Designing a minibinder against a tail terminator

The target is a tail terminator, or possibly one domain of it, a type of protein that caps the growing tail of a bacteriophage.

Target sequence: MIRVSPFVKAMERACRERTRYAVYLGEVTVPRPDLPYILVKLPAVNMGNGEALDGQLRELSYLQPLTVVAATADRLLTVLDDTRAALEGYELQVGRQYVEPLKLSYSSGMFRDDQVELPEKGHPFYAVDMWQIRAVSRIN

The starting binder is an 87-residue helical miniprotein: SSDEELAREYAEQNDEFLNQMFQMFEQYLEANPGEDLKQLLERFLNQFLPESKMKEMRKMYREYGGDMNREQLKEFIREFIERMKRQ

A model of the two together, with the target as the first chain:
Amino acid sequence: MIRVSPFVKAMERACRERTRYAVYLGEVTVPRPDLPYILVKLPAVNMGNGEALDGQLRELSYLQPLTVVAATADRLLTVLDDTRAALEGYELQVGRQYVEPLKLSYSSGMFRDDQVELPEKGHPFYAVDMWQIRAVSRIN
Amino acid sequence: SSDEELAREYAEQNDEFLNQMFQMFEQYLEANPGEDLKQLLERFLNQFLPESKMKEMRKMYREYGGDMNREQLKEFIREFIERMKRQ
Repeated sequence: MIRVSPFVKAMERACRERTRYAVYLGEVTVPRPDLPYILVKLPAVNMGNGEALDGQLRELSYLQPLTVVAATADRLLTVLDDTRAALEGYELQVGRQYVEPLKLSYSSGMFRDDQVELPEKGHPFYAVDMWQIRAVSRIN
Repeated sequence: SSDEELAREYAEQNDEFLNQMFQMFEQYLEANPGEDLKQLLERFLNQFLPESKMKEMRKMYREYGGDMNREQLKEFIREFIERMKRQ
């Protein structure tokens, strides 16, 4: 079985290294994070173990959520463009496993977060990008 | 403001995503029989929602009395999605 957590952490590293934005993993741990930021969410779906055991290969396939948050709608669009440009086609580095180039699977539209009030009396905007993660390794 | 105009312009994409989210939730329930339903709901929605919206969901869950069966949970998430569409 291929473990998921190294891939989630690799995604966090990719965001930190390839974008100029603040990055959080799992949750935002400060009460007033600087905007904009990227939040690497923990996935909830069960992971497939395709040709494992009998084929001597193990396969991991899951959708990695990436939440992007900004102070304005226009700013959010810029951060999304930058993030997608940085990640599309990038090969995550996770041990000795073959990892397929990242591909954006689908994304939300733009949402306003009415529960958070900014100092200038606005509300932040966010979107969710779902990135396809696929990896294969040999059973040693 | 221009922010509100842009958000409104994306309203159809938001609705499509939220409908997909409901479809995914139904599949998620079927894939995880016998699991604690509150826990499934939490893990599923946390993928898509910021913490502030998760707090809103938890408050709404408590207002519904909690302790839902599968059909009640589907109805709950549909109502929560409708609330998000109105924002």

The site on the target spans a helix carrying A73, D74 and L77, strand residues such as Y106, Y126 and M130, and loop stretches around K41 to M47 and S108 to V116. All structures and binding effects here, however plausible, are computed rather than measured. Each variant makes one change to the running best and is compared with it.

Variant 1. The complex formed by the target and the binder bearing N46P is likely tighter than with the starting design. In the binder's second helix, N46 hydrogen-bonds to target K41 through both backbone and side chain. Proline keeps only the backbone bond, while binder Q13 gains a bond to the target's S107 backbone and binder F17 reaches target M130. The rigid ring may hold the backbone in a useful shape. N46P is carried forward.

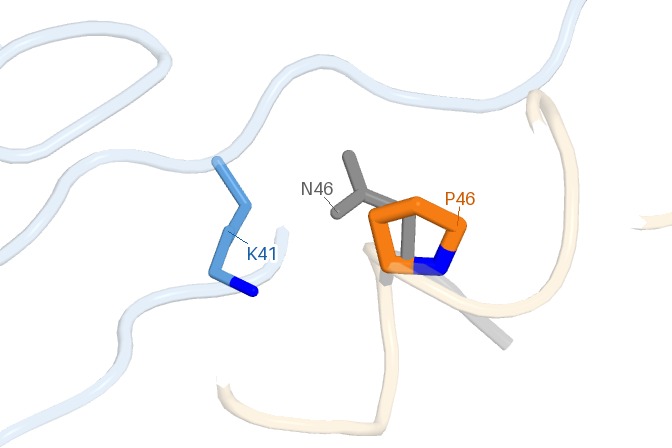
N46P beside target K41, with the old side chain gray, the new one orange and target residues blue. Throughout, dashed lines are the polar contacts of just the one model drawn; some don't hold up in repeat predictions, and the text doesn't count them.

Variant 2. In the K53M variant, the binder's predicted hold on the target is weaker. Lysine, in the third helix, only grazes target Y126, and methionine only grazes D113, Q115 and Y126. Binder F17 and Y28 lose their packing on target M130 and V45, respectively, with no firm new contact to compensate.

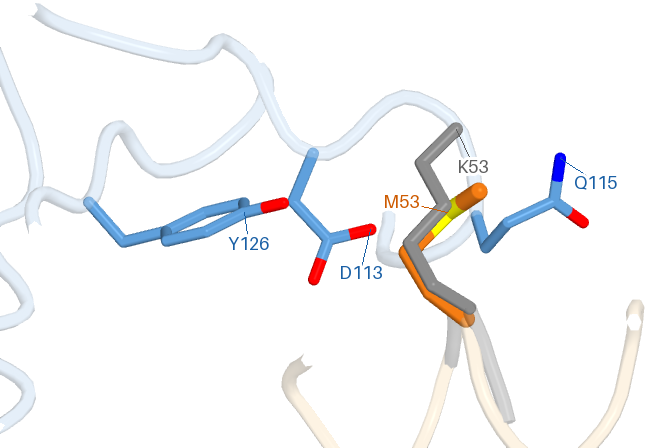
K53M with target D113, Q115 and Y126.

Variant 3. If the binder is changed by F17M, it is expected to bind much less strongly. From the first helix, F17 lies against target Y106, S107, S108, F111, V128 and M130. With methionine, the binder cannot be placed reliably, so its contacts are unknown. A flexible chain plausibly fills this patch less well than a flat ring.

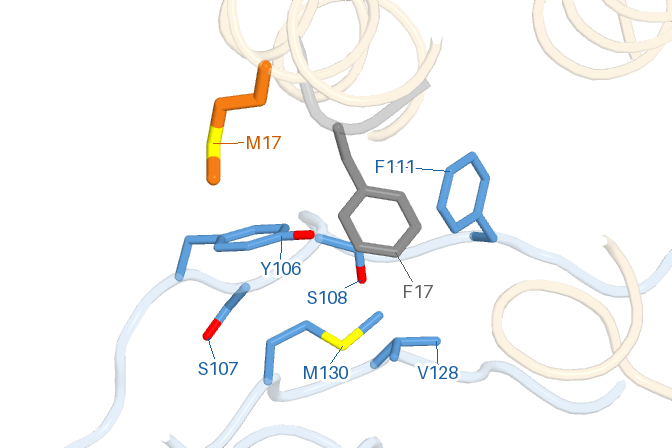
F17M laid onto the earlier design's pose, with target Y106, S107, S108, F111, V128 and M130.

Variant 4. There is reason to expect that F17W makes binding weaker. Tryptophan touches the same target residues as phenylalanine, so the contacts do not explain the drop. Together with F17M, it suggests that the patch favors a ring of phenylalanine's particular size and shape.

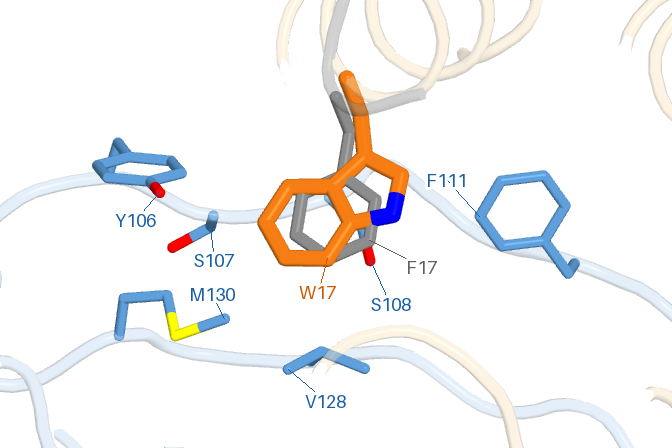
F17W with target Y106, S107, S108, F111, V128 and M130.

Variant 5. The F48L variant is predicted to bind far less tightly than the running best. F48, in the second helix, rests on target M130. Leucine merely brushes Y126, V128 and M130, and binder F17 also loses M130. The smaller side chain probably leaves this hydrophobic area underfilled.

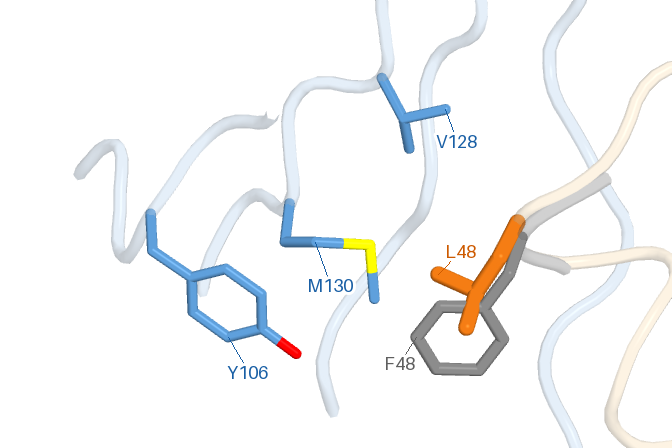
F48L with target Y106, V128 and M130.

Variant 6. For L49I, predicted binding is about steady. This loop residue bonds to target K41 through its backbone, which isoleucine does equally well. Elsewhere, binder Q13 and N14 rearrange and shed some contacts around target S108 and G109, at no clear cost. Leucine stays.

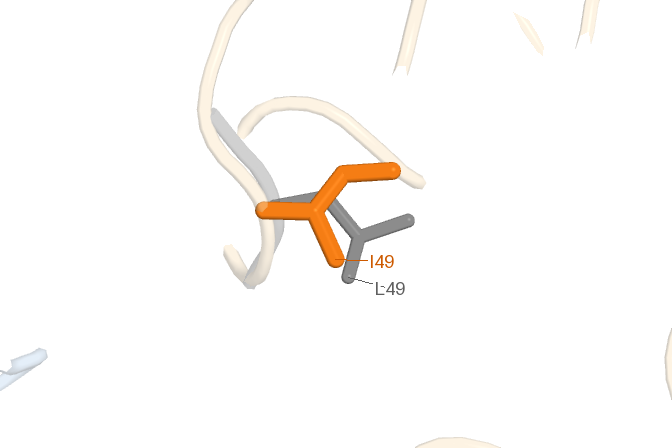
L49I, with no target residue close enough to be drawn.

Variant 7. With L18F, the complex is likely looser than with the running best. Both side chains pack against target F111 from the first helix. Binder M24 gains target L63, but binder F17 and Y28 again lose target M130 and V45. The larger ring may nudge the helix out of its better fit.

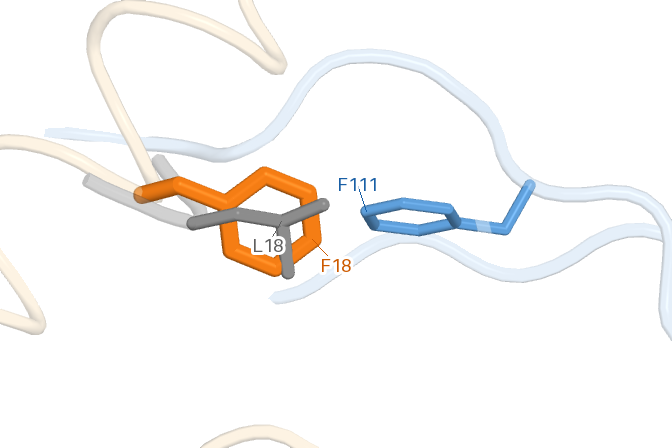
L18F with target F111.

Variant 8. In the Y10L variant, the modelled hold on the target is much weaker. Leucine keeps tyrosine's packing on target G109 and M110, yet earlier in the first helix, D3 loses its packing on target F125 and L6 on target A73. The aromatic ring may help seat that whole end of the helix.

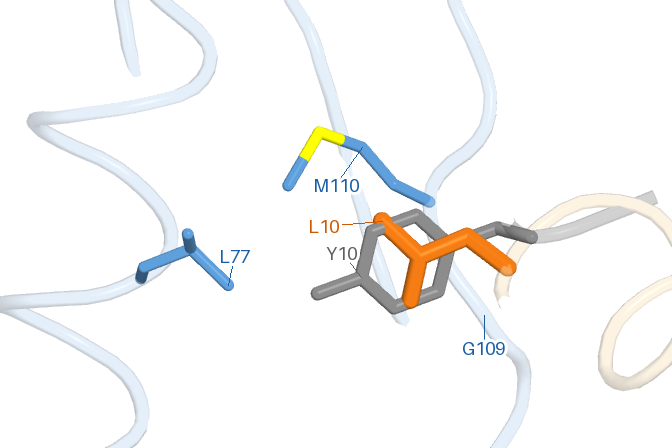
Y10L with target L77, G109 and M110.

Variant 9. If the binder is changed by M24E, it is expected to bind more strongly. Methionine, in the first helix, hardly reaches target Y106, whereas glutamate hydrogen-bonds to it. A carboxylate is a good partner for a tyrosine hydroxyl, and this probably outweighs binder Y28's lost packing on target V45. M24E joins N46P in the running best.

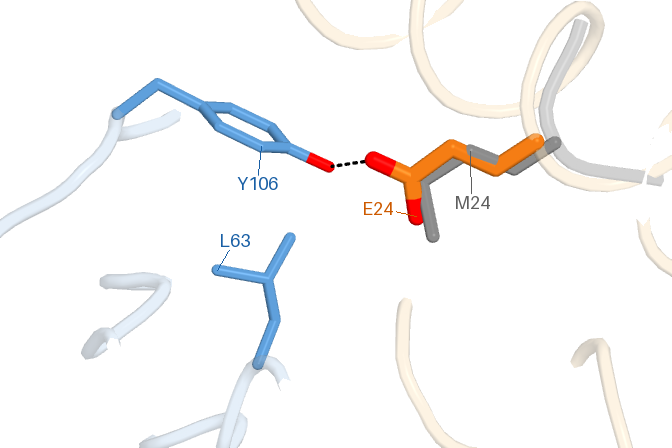
M24E with target L63 and Y106.

Variant 10. There is reason to expect that P46S makes binding weaker. Serine keeps the backbone bond to target K41, and binder A31 even gains packing on the target's N46. Asparagine, proline and serine all make that backbone bond, so proline's advantage more plausibly comes from its rigidity.

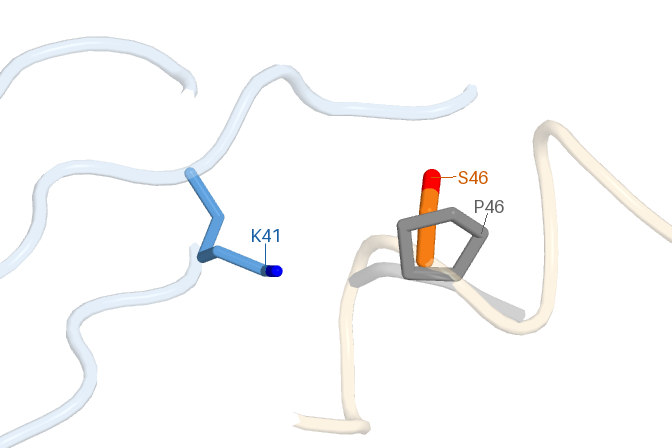
P46S with target K41.

Variant 11. F48L, now tried with M24E present, is predicted to bind far less tightly than the running best. Packing on target M130 gives way to a backbone bond to target Y126, and binder P50 gains target D113. However, binder Y28, N32 and Q47 lose contacts with target A44, N46 and P43, respectively. Phenylalanine's bulk seems to matter in both backgrounds.

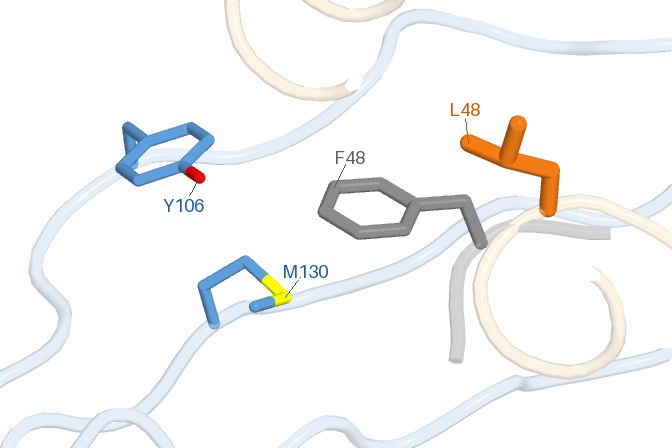
F48L with target Y106 and M130.

Variant 12. For A7L, predicted binding is higher. Alanine, in the first helix, touches only target F125, while leucine also reaches M110, F111 and R112. Binder Y10 gains target L77, although binder D3 loses target T72. The longer nonpolar chain appears to fill space that alanine leaves empty. A7L is carried forward.

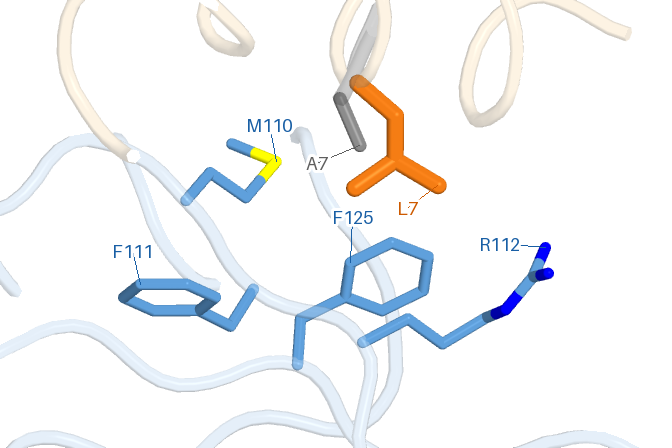
A7L with target M110, F111, R112 and F125.

Variant 13. With E4D, the complex is likely about as tight as with the running best. Both acids form a salt bridge from the first helix to target R112, suggesting that the pairing tolerates a shorter side chain. Glutamate stays.

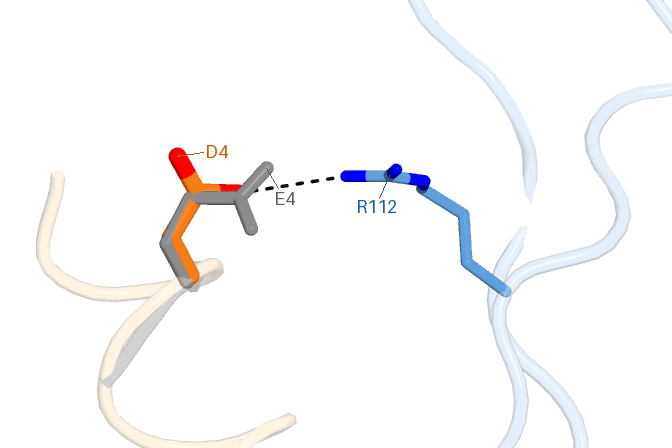
E4D with target R112.

Variant 14. In the D3F variant, the predicted hold on the target is much weaker. Near the start of the first helix, aspartate bonds to the backbone of target A73 and packs on A73 and F125. Phenylalanine cannot make that side-chain bond and finds no lasting contact. Binder F17 regains target M130, but E4 loses its salt bridge and L6 leaves target A73 and L77, as though this end of the helix has come loose.

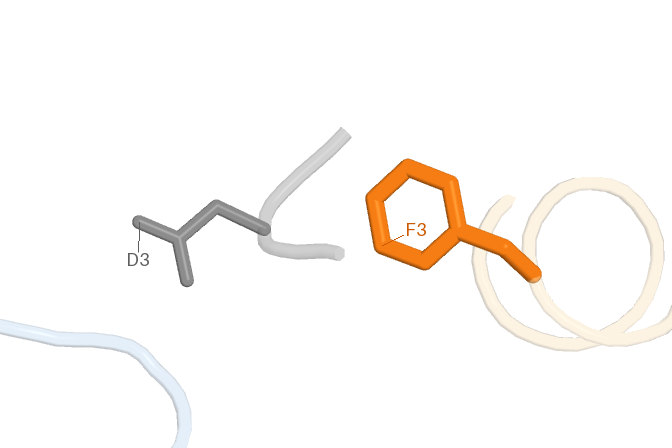
D3F, with the old binder laid onto the new pose and no target residue close enough to be drawn.

Variant 15. If the binder is changed by L6K, it is expected to bind about as strongly. Lysine preserves this first-helix position's packing on target A73 and L77 and adds a salt bridge to D74. The cost of taking charged groups out of water may cancel the gain. Leucine stays.

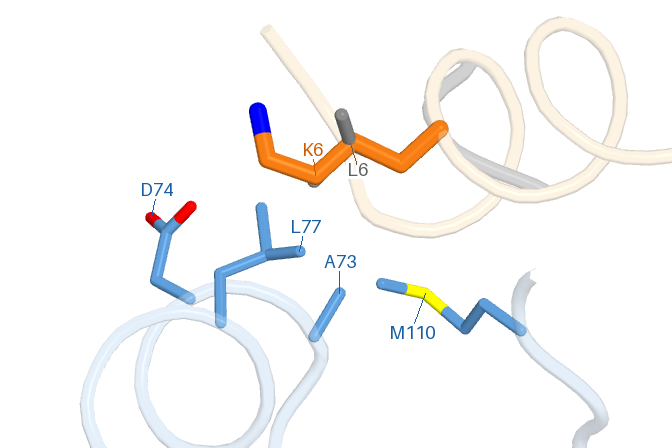
L6K with target A73, D74, L77 and M110.

Variant 16. There is reason to expect that M84I makes binding neither stronger nor weaker. In the fourth helix, methionine just skims target F111 and Y126, and isoleucine skims only F111. Neither seems to contribute much to the interface, and methionine stays.

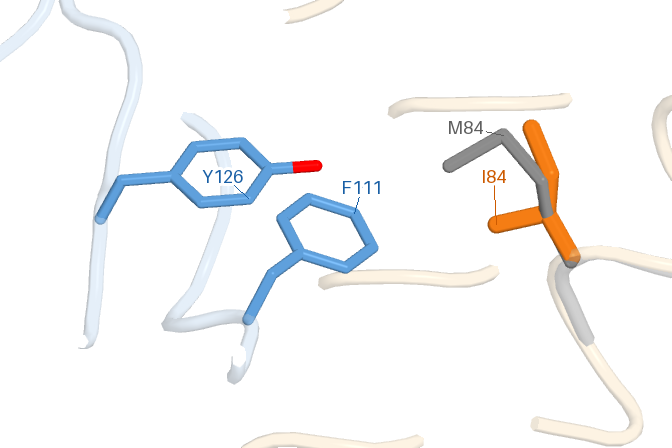
M84I with target F111 and Y126.

Variant 17. The Q47Y variant is predicted to bind far less tightly than the running best. Glutamine, in the second helix, packs on target P43, A44 and P65 and bonds to the A44 backbone. Tyrosine keeps that packing and adds target M47 and M130, but bonds to the L63 backbone instead. Binder F17 trades target S107 for M130, and binder Y28 trades target A44 for N46. The lost A44 bond and these shifts may cost more than the extra packing returns.

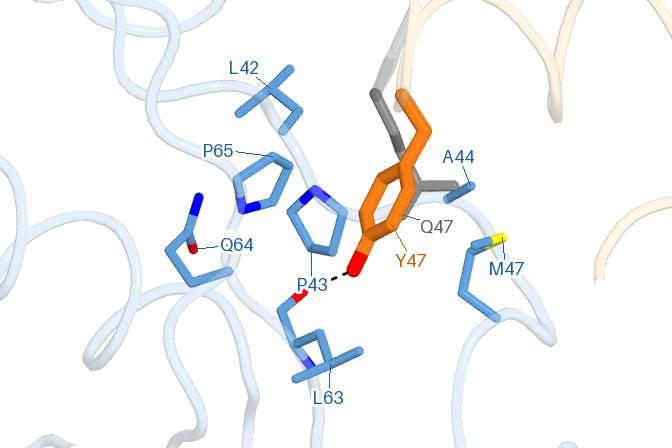
Q47Y with target L42, P43, A44, M47, L63, Q64 and P65.

The best design overall is A7L/M24E/N46P. It is predicted to bind far better than the starting design, with a confidently modelled interface.

Final sequence: SSDEELLREYAEQNDEFLNQMFQEFEQYLEANPGEDLKQLLERFLPQFLPESKMKEMRKMYREYGGDMNREQLKEFIREFIERMKRQ

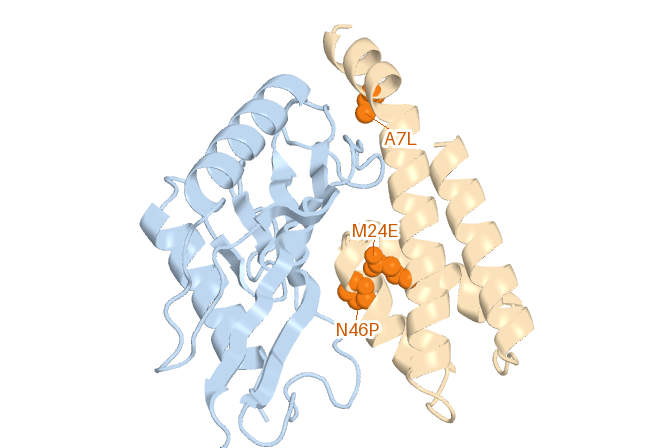
The final complex, with the target pale blue, the binder pale orange and side chains that differ from the start as orange spheres.

The predictions favor a binder with a closely fitted nonpolar face: leucine at position 7 against target M110, F111 and F125, tyrosine at 10 over G109 and M110, phenylalanine at 17 between Y106 and F111, leucine at 18 on F111, and phenylalanine at 48 on M130. Around that face, they favor aspartate at 3 and glutamine at 47 for bonds to the target backbone, glutamate at 24 for target Y106, and proline at 46 beside target K41. Either acid serves at 4, opposite target R112, and positions 6, 49 and 84 tolerate the changes tried.

The predictions argue against replacing the rings at 10, 17 and 48 with aliphatic chains, enlarging 17 or 18, putting aromatics at 3 or 47, and trading the lysine at 53 for methionine. Added contacts alone are a poor guide, since what this target appears to reward is a side chain that suits its spot while leaving the main anchors seated.